The starting design was an 84-residue minibinder that laid its β-sheet across a strand and neighbouring helices of ribonuclease HII from Mycoplasmatota.

Target: MNKFEQDLLKDNQPIEYLAGTDEAGRGCLAGPLVVGAVILPRDYHNPAIKDSKKLSEKKRLELYDEIINVAISYQIIVMSVKEVEDLNPKRASIVGMERAISRLSVKPDLILTDAEKIDAKFNYIAIIDGDNLSQTIGAASILAKVYRDNLMQEYHQQFPQYHFDQNKGYGTKHHLAMLKEHGYTAIHRKTYQPIKTMVAENLE

Starting design: MKILESSPDGKLTDEEKEEVVKRVLSDPELLKKLILRIGRMELDGKIYLVSALPVNPQEPGKQYTFTIIDLKTGEVQQFIYKVD

The predicted pose of the binder on its target:
């Protein structure tokens, strides 16, 4: 546990299994939403696990490999484009977190979420800025981010004109221009603008 | 083969999931790659993205989360496979 987590859990309540969970790709125009969940050993501490969005791609991959080797359990849940469309982005994130936690190899004693309120049946604390404060949320964030980036690299090979290997499905200027020129794909989120308007106008 | 859970938008039959599991678990080099990276697999002329992640990395031979994504449609199946 890092200092923040130690201070949060000061009482002598035995928290053996602390889980963290976070999502990646909620704001993207294309691709799935991915949720990571992880239980780390109590004595594990790696101060490099913070602010995963500012880490280099190489550093995130190194930490991903470390996390999956040291974890007591982890889950990576892929919420499909259809699931994101049907639920909405916030609900898809929450459902993904609940699903990831439920599929861990052990029941967590406490769950730390990155700012999301999940079902009250779970024993959890929602932490604003949790991926920077909690190393366990930060580890879950790294799992989600790295896995989703790998998916977007595969989709770049299938749909090379959108540059998914670089923009990861986010609405960059180039991505929006390619939507206008070539239309949308099967992995574009049809409930997000501008794709929603294009679908209504029968554009591709 | 023990399939504990499945995603609602995937369209693979139980036989097709079982074939993916068999190919992965019978090939140690493929399994090693799919634990770290997403791989490609062809089944009946269709290309899928596949991963096979240990649920408990301290007991890596026991349970896997399989993820199977139709590369063309983006449809996802995820299930836990428990090795006997």
């Amino acid at each position: 546990m890092n200092k923040f987590e130690q201070d949060l859990l000061k009482d002598n309540q035995p928290i053996e299994y602390l889980a963290g969970t976070d999502e990646a790709g909620r704001g993207c125009l294309a691709g799935p939403l991915v949720v990571g969940a992880v239980i780390l050993p109590r004595d594990y501490h790696n101060p490099a696990i913070k602010d995963s969005k500012k880490l280099s791609e190489k550093k995130r991959l190194e930490l991903y490999d470390e996390i999956i080797n040291v974890a007591i359990s982890y889950q990576i849940i892929v919420m499909s484009v259809k699931e994101v469309e049907d639920l909405n982005p916030k609900r898809a994130s929450i459902v993904g977190m609940e699903r990831a936690i439920s599929r861990l190899s052990v029941k967590p004693d406490l769950i730390l979420t990155d700012a999301e309120k999940i079902d009250a049946k779970f024993n959890y604390i929602a932490i604003i800025d949790g991926d920077n404060l909690s190393q366990t949320i930060g580890a879950a964030s790294i799992l989600a981010k790295v896995y989703r980036d790998n998916l977007m690299q595969e989709y770049h090979q299938q749909f090379p004109q959108y540059h998914f290997d670089q923009n990861k499905g986010y609405g960059t200027k180039h991505h929006l221009a390619m939507l206008k020129e070539h239309g949308y794909t099967a992995i574009h989120r049809k409930t997000y603008q501008p794709i929603k308007t294009m679908v209504a106008e029968n554009l591709e | 083969m023990k399939i504990l859970e499945s995603s609602p938008d995937g369209k693979l039959t139980d036989e097709e999931k079982e074939e993916v599991v068999k190919r992965v678990l019978s090939d140690p080099e493929l399994l090693k790659k799919l634990i770290l990276r997403i791989g490609r697999m062809e089944l009946d002329g269709k290309i899928y993205l596949v991963s096979a992640l240990p649920v408990n990395p301290q007991e890596p031979g026991k349970q896997y989360t399989f993820t199977i994504i139709d590369l063309k449609t983006g449809e996802v199946q995820q299930f836990i496979y428990k090795v006997d």

Every structure was computed, and every verdict on binding came from a predicted interface, not a measurement.

At the centre, binder Ile38, Leu53 and Ile69 covered a patch formed by target Tyr74, Ile76, Tyr147 and Leu151. Binder Gln78 hydrogen-bonded to the target's strand backbone, while binder Glu5 and Arg40 formed salt bridges with target Arg103 and Glu154, respectively. Each mutant was made from the best design so far, called the reference. Residues below are the binder's unless assigned to the target.

## Pro57 to Glu, Lys72 to Tyr

In the loops, Pro57 rested against target Ile68, Ala71 and Tyr74, and Lys72 grazed target Gln158 and Ala186. Relative to the reference, the pair weakened the predicted association. Glu57 hydrogen-bonded to target Tyr74 and Tyr72 met target Gln158, but Val55 and Gln58 each lost a hydrogen bond. Proline's rigidity may have organized that loop.

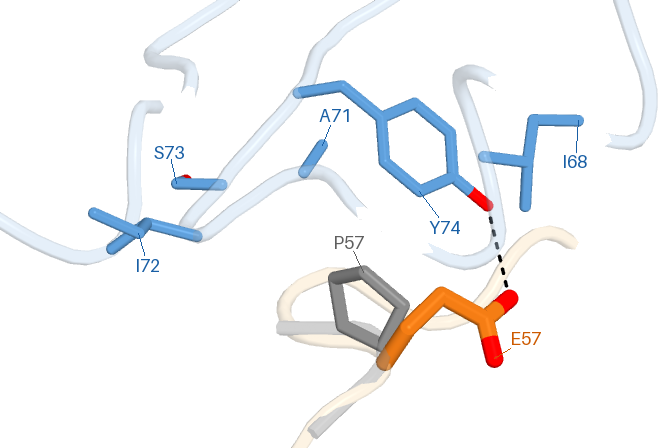
Pro57 to Glu near target Ile68, Ala71 and Tyr74, with the old side chain gray, the new orange and target residues blue. Dashes in these pictures mark polar contacts in a single prediction; the text counts only contacts that most of the models share.

## Pro57 to Leu, Ile69 to Trp

The same proline was replaced along with Ile69, a strand residue touching target Leu151. The predicted advantage went to the reference. Trp69 also reached target Val78 and Tyr147, but Leu57 left target Ile68, and Gln58 lost its hydrogen bonds. This again suggested a structural role for proline, though neither mutant isolated it.

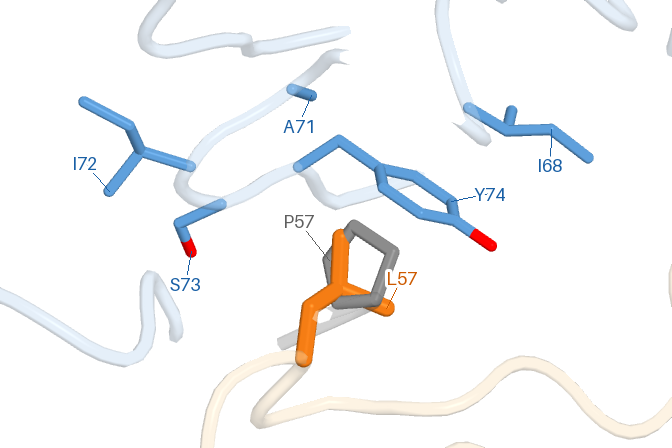
Pro57 to Leu near target Ile68, Ala71 and Tyr74.

## Ile35 to Glu, Thr67 to Lys

Helical Ile35 brushed target Tyr64 and Ile68, while strand residue Thr67 skirted target Val78 and Tyr147. The modelled interaction suffered greatly. The mutant could not be placed reliably, so the cause remained uncertain; bringing charges against largely nonpolar surfaces may have been costly.

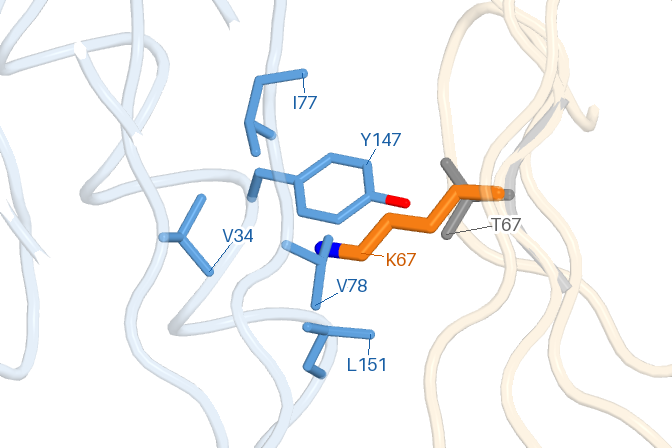
Thr67 to Lys, superimposed on the reference pose, near target Val78, Tyr147 and Leu151.

## Gln78 to Asn

Gln78 hydrogen-bonded to the backbone of target Ile76 and Val78. Shortening it weakened the computed association. Asn78 bonded to target Arg103 instead, presumably because the same amide, with one methylene fewer, could no longer reach the strand.

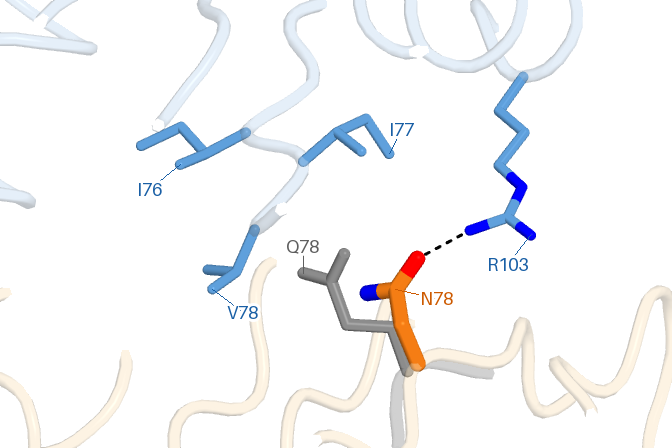
Gln78 to Asn near target Ile76, Val78 and Arg103.

## Gly74 to Ile, Gln78 to Leu

That glutamine was changed together with Gly74, which lay near target Ser80, Tyr155 and Ile187. The reference held a large predicted advantage. Ile74 met target Ala186 and Ile187, and Leu78 met target Ile77 and Arg103. Nonpolar contact apparently could not replace the amide's hydrogen bonds, although bulk at position 74 may also have hurt.

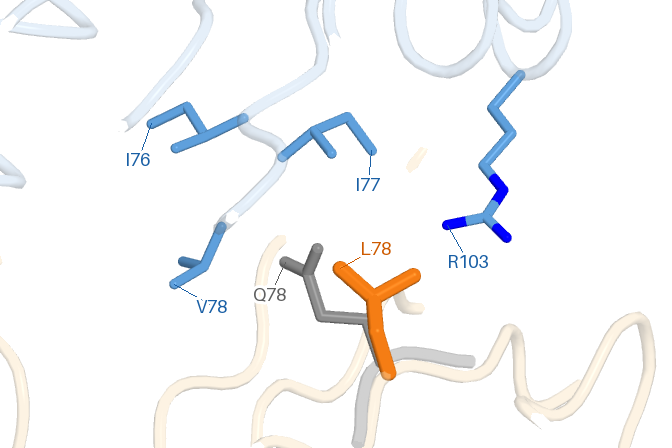
Gln78 to Leu near target Ile76, Ile77, Val78 and Arg103.

## Ile38 to Tyr, Gln58 to Val

Ile38 lay against target Tyr147, Asn150 and Leu151, and Gln58 hydrogen-bonded to the backbone of target Asn69 and Ala71. The predicted interaction was essentially unaffected, and the reference stayed. Tyr38 kept the same partners, while Val58 had no stable one. A new hydrogen bond from Thr67 to target Tyr147 may have compensated.

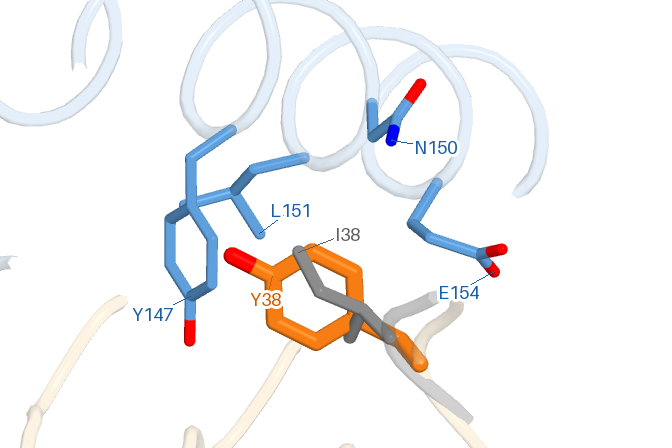
Ile38 to Tyr near target Tyr147, Asn150 and Leu151.

## Ile80 to Val

Strand residue Ile80 leaned on target Arg103. The mutation weakened the modelled association. Val80 held no lasting contact, probably because it fell short of the arginine, whose aliphatic stem offers a nonpolar surface.

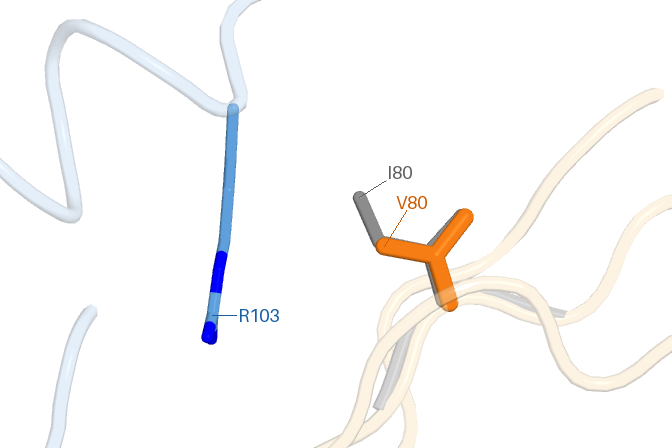
Ile80 to Val near target Arg103.

## Gln58 to Thr, Thr67 to Glu

Gln58 bonded to the target's backbone, and Thr67 only skimmed target Val78 and Tyr147. The prediction favored the reference by a wide margin. Thr58 disengaged, Glu67 pressed against both of those target residues, and Gln78 lost its bond to target Val78. Burying a charge was a plausible cause, consistent with the Lys67 mutant, though both carried a second mutation.

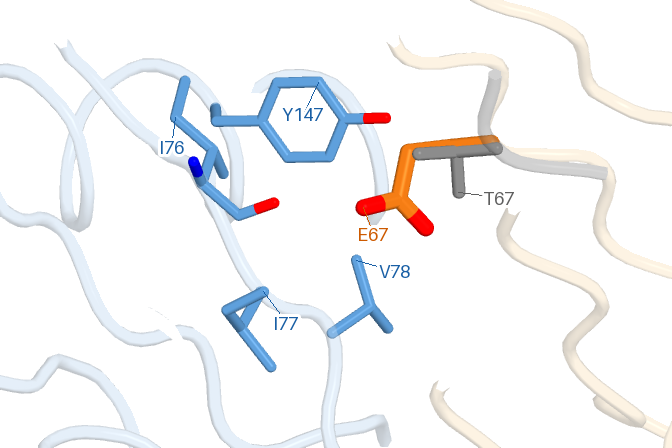
Thr67 to Glu near target Val78 and Tyr147.

## Val55 to Ala, Gln58 to Arg

Val55 made backbone hydrogen bonds with target Ser73 and Tyr74 and touched target Ser105; Gln58, in the same loop, held target Asn69 and Ala71. The predicted interaction benefited, and this mutant became the reference. Ala55 made only light contact, while Arg58 hydrogen-bonded to target Tyr17 and lay along target Ile72. Arginine's reach may have helped reseat the loop, but the two contributions could not be separated.

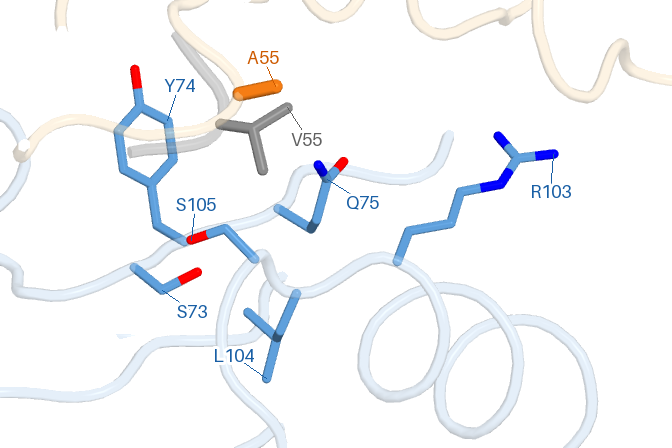
Val55 to Ala near target Ser73, Tyr74 and Ser105.

## Asn56 to Leu, Lys72 to Glu

Asn56 rested on target Ser105, and Lys72 hardly reached target Phe159 and Ala186. The pair did not appreciably alter the computed association and was set aside. Both new side chains made only glancing contact, and Arg58 left target Ile72. These loop positions seemed peripheral, with even a charge reversal tolerated.

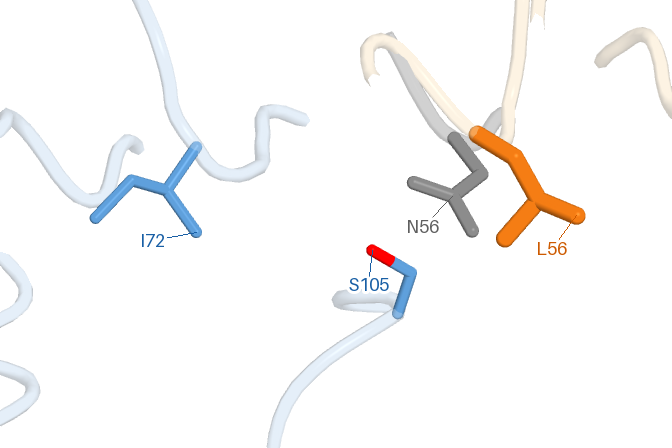
Asn56 to Leu near target Ile72 and Ser105.

## Ile80 to Gln

In the current reference, Ile80 had no stable target partner. Predicted binding was a tie, so isoleucine stayed. Gln80 hydrogen-bonded to the backbone of target Arg103, a gain perhaps cancelled by the cost of taking the amide out of water.

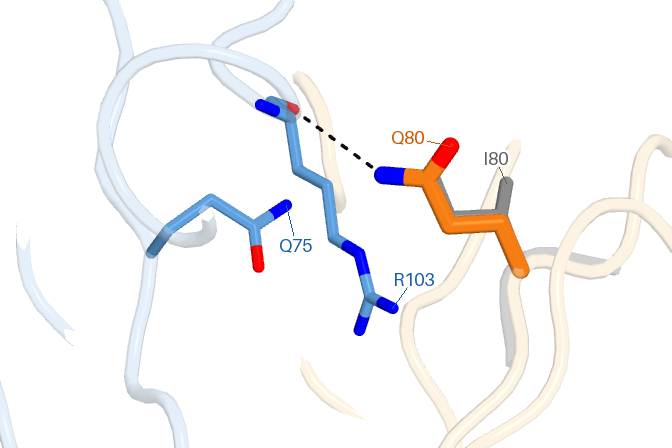
Ile80 to Gln near target Gln75 and Arg103.

## Asp70 to Asn, Leu71 to Met

Asp70 grazed target Tyr155, and loop residue Leu71 sat against target Tyr155 and Gln158. The modelled interaction was about the same, and neither mutation was kept. Both replacements reproduced the old contacts, suggesting that the charge at position 70 mattered little and that methionine could stand in for leucine.

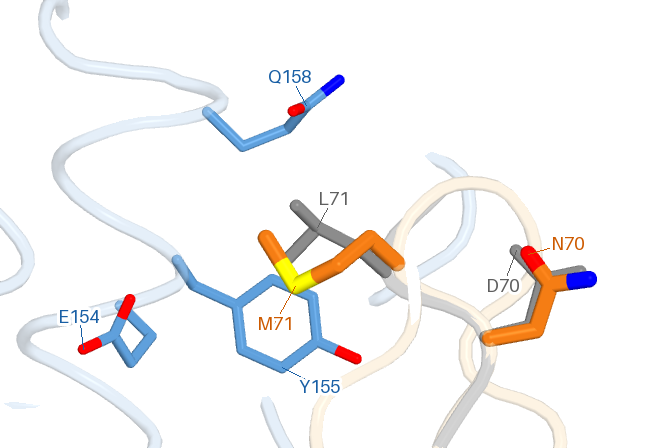
Leu71 to Met and Asp70 to Asn near target Tyr155 and Gln158.

## Ile38 to Val

Ile38 covered target Tyr147, Asn150 and Leu151. Trimming it left the predicted association much as before, and the reference stood. Val38 kept those partners and added a backbone hydrogen bond to target Asn150. Like Tyr38, it suggested a site tolerant of different sizes.

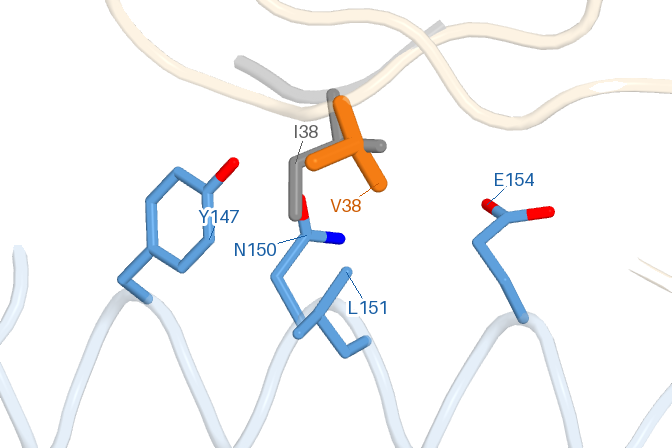
Ile38 to Val near target Tyr147, Asn150 and Leu151.

## Arg40 to Gly, Ala55 to Glu

Strand residue Arg40 paired with target Glu154 and hydrogen-bonded to target Gln157, while Ala55 brushed the target's strand. The computed advantage lay with the reference. Gly40 lost the arginine's contacts, Glu55 bonded to target Gln75, and Asp9 released target Ser80. The missing salt bridge was a likely cause, though it was not tested alone.

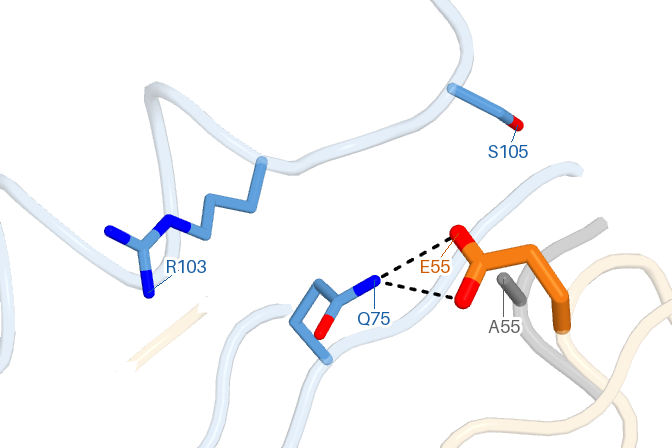
Ala55 to Glu near target Gln75, Arg103 and Ser105.

## Leu53 to His

Strand residue Leu53 nestled against target Tyr74 and Ile76. The predicted interaction benefited, and histidine was carried forward. His53 kept both contacts and added a hydrogen bond to target Tyr74, while Arg37 gained contacts that included a salt bridge with target Glu154. A flat, polar ring probably suited this tyrosine-rich surface.

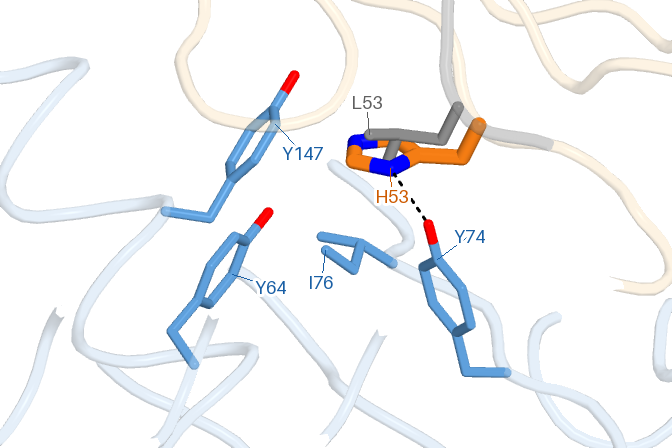
Leu53 to His near target Tyr64, Tyr74, Ile76 and Tyr147.

## Pro8 to Gly, Leu71 to Val

Pro8 touched target Glu83, and Leu71 touched target Tyr155 and Gln158. Together the mutations strengthened the modelled association, giving a new reference. Val71 kept the same partners. Gly8 made little contact, but nearby Glu5 and Ser7 gained contacts with target Arg103 and Arg99, respectively. A more flexible loop may have settled better there.

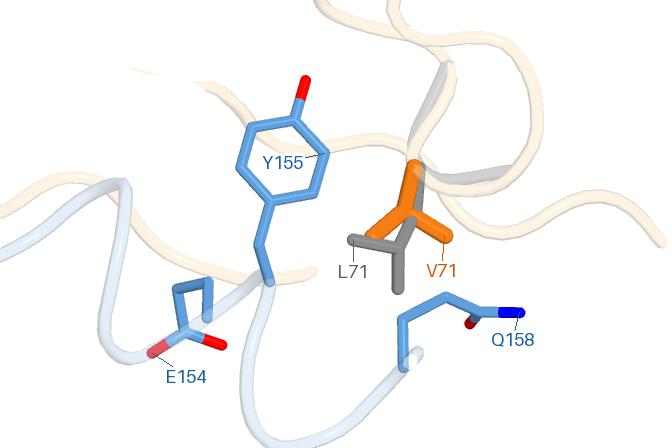
Leu71 to Val near target Tyr155 and Gln158.

## Arg37 to Lys, Val71 to Leu

Arg37 engaged target Asn150, Gln153 and Glu154, and Val71 met target Tyr155 and Gln158. The prediction was a tie, and the reference stayed. Lys37 retained only target Asn150, while Leu71 matched valine's contacts. The salt bridge from position 37 thus appeared dispensable, and the preceding gain may have owed more to Gly8.

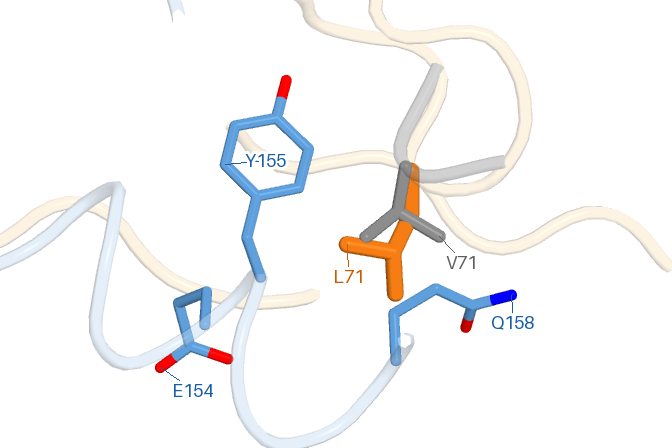
Val71 to Leu near target Tyr155 and Gln158.

## Ser7 to Trp

Loop residue Ser7 touched target Arg99 and hydrogen-bonded to target Arg103. The computed interaction was largely unaffected, so serine remained. Trp7 spread over target Ile77 and both arginines, but serine's hydrogen bond disappeared, and Glu5 traded its contacts with target Arg103 for a salt bridge. Gains and losses apparently balanced.

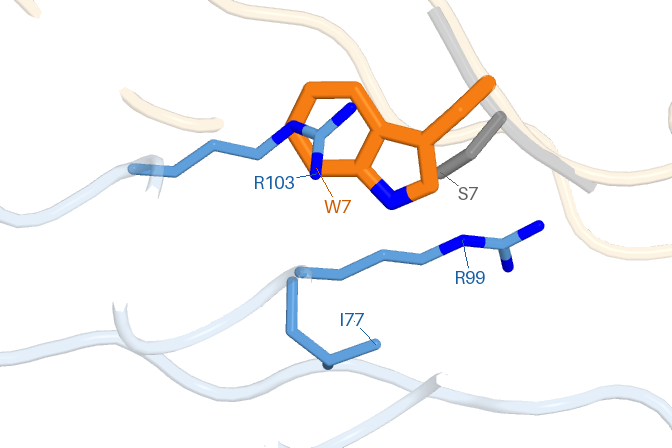
Ser7 to Trp near target Ile77, Arg99 and Arg103.

## The resulting design

The best design carried Pro8 to Gly, Leu53 to His, Val55 to Ala, Gln58 to Arg and Leu71 to Val. Its predicted binding was far better than the starting design's, and its interface was modelled with confidence. In this model, His53 hydrogen-bonded to target Tyr64 and lay against target Tyr74 and Tyr147.

Final design: MKILESSGDGKLTDEEKEEVVKRVLSDPELLKKLILRIGRMELDGKIYLVSAHPANPREPGKQYTFTIIDVKTGEVQQFIYKVD

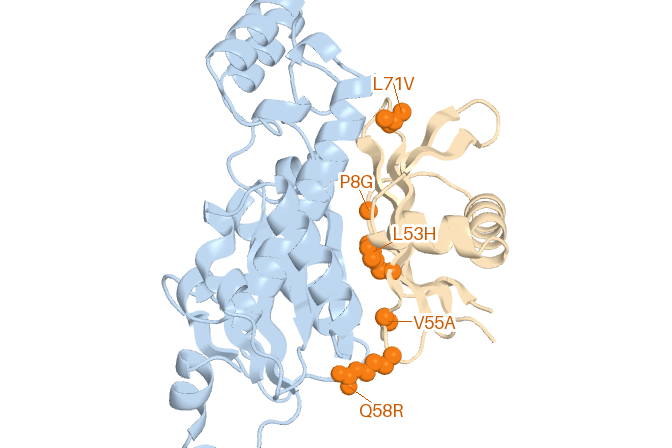
The final complex, with the target pale blue, the binder pale orange and side chains that differ from the start as orange spheres.

The predictions favored a sheet that combined nonpolar contact with well-placed polar groups. The clearest preferences were glutamine at binder position 78, long enough to reach the target's strand backbone, and histidine at 53, among the target's tyrosines. Isoleucine outdid valine at 80 beside target Arg103, although glutamine served equally in a later reference. Paired mutations supported, less directly, Arg40 opposite target Glu154, a flexible Gly8, and a loop containing Ala55, Pro57 and Arg58. Positions 38 and 71 accepted several largely nonpolar side chains. The predictions disfavored shortening or removing the amide at 78, and went against the mutants that removed Pro57 or Arg40 or put either charge at 67, beside target Val78 and Tyr147.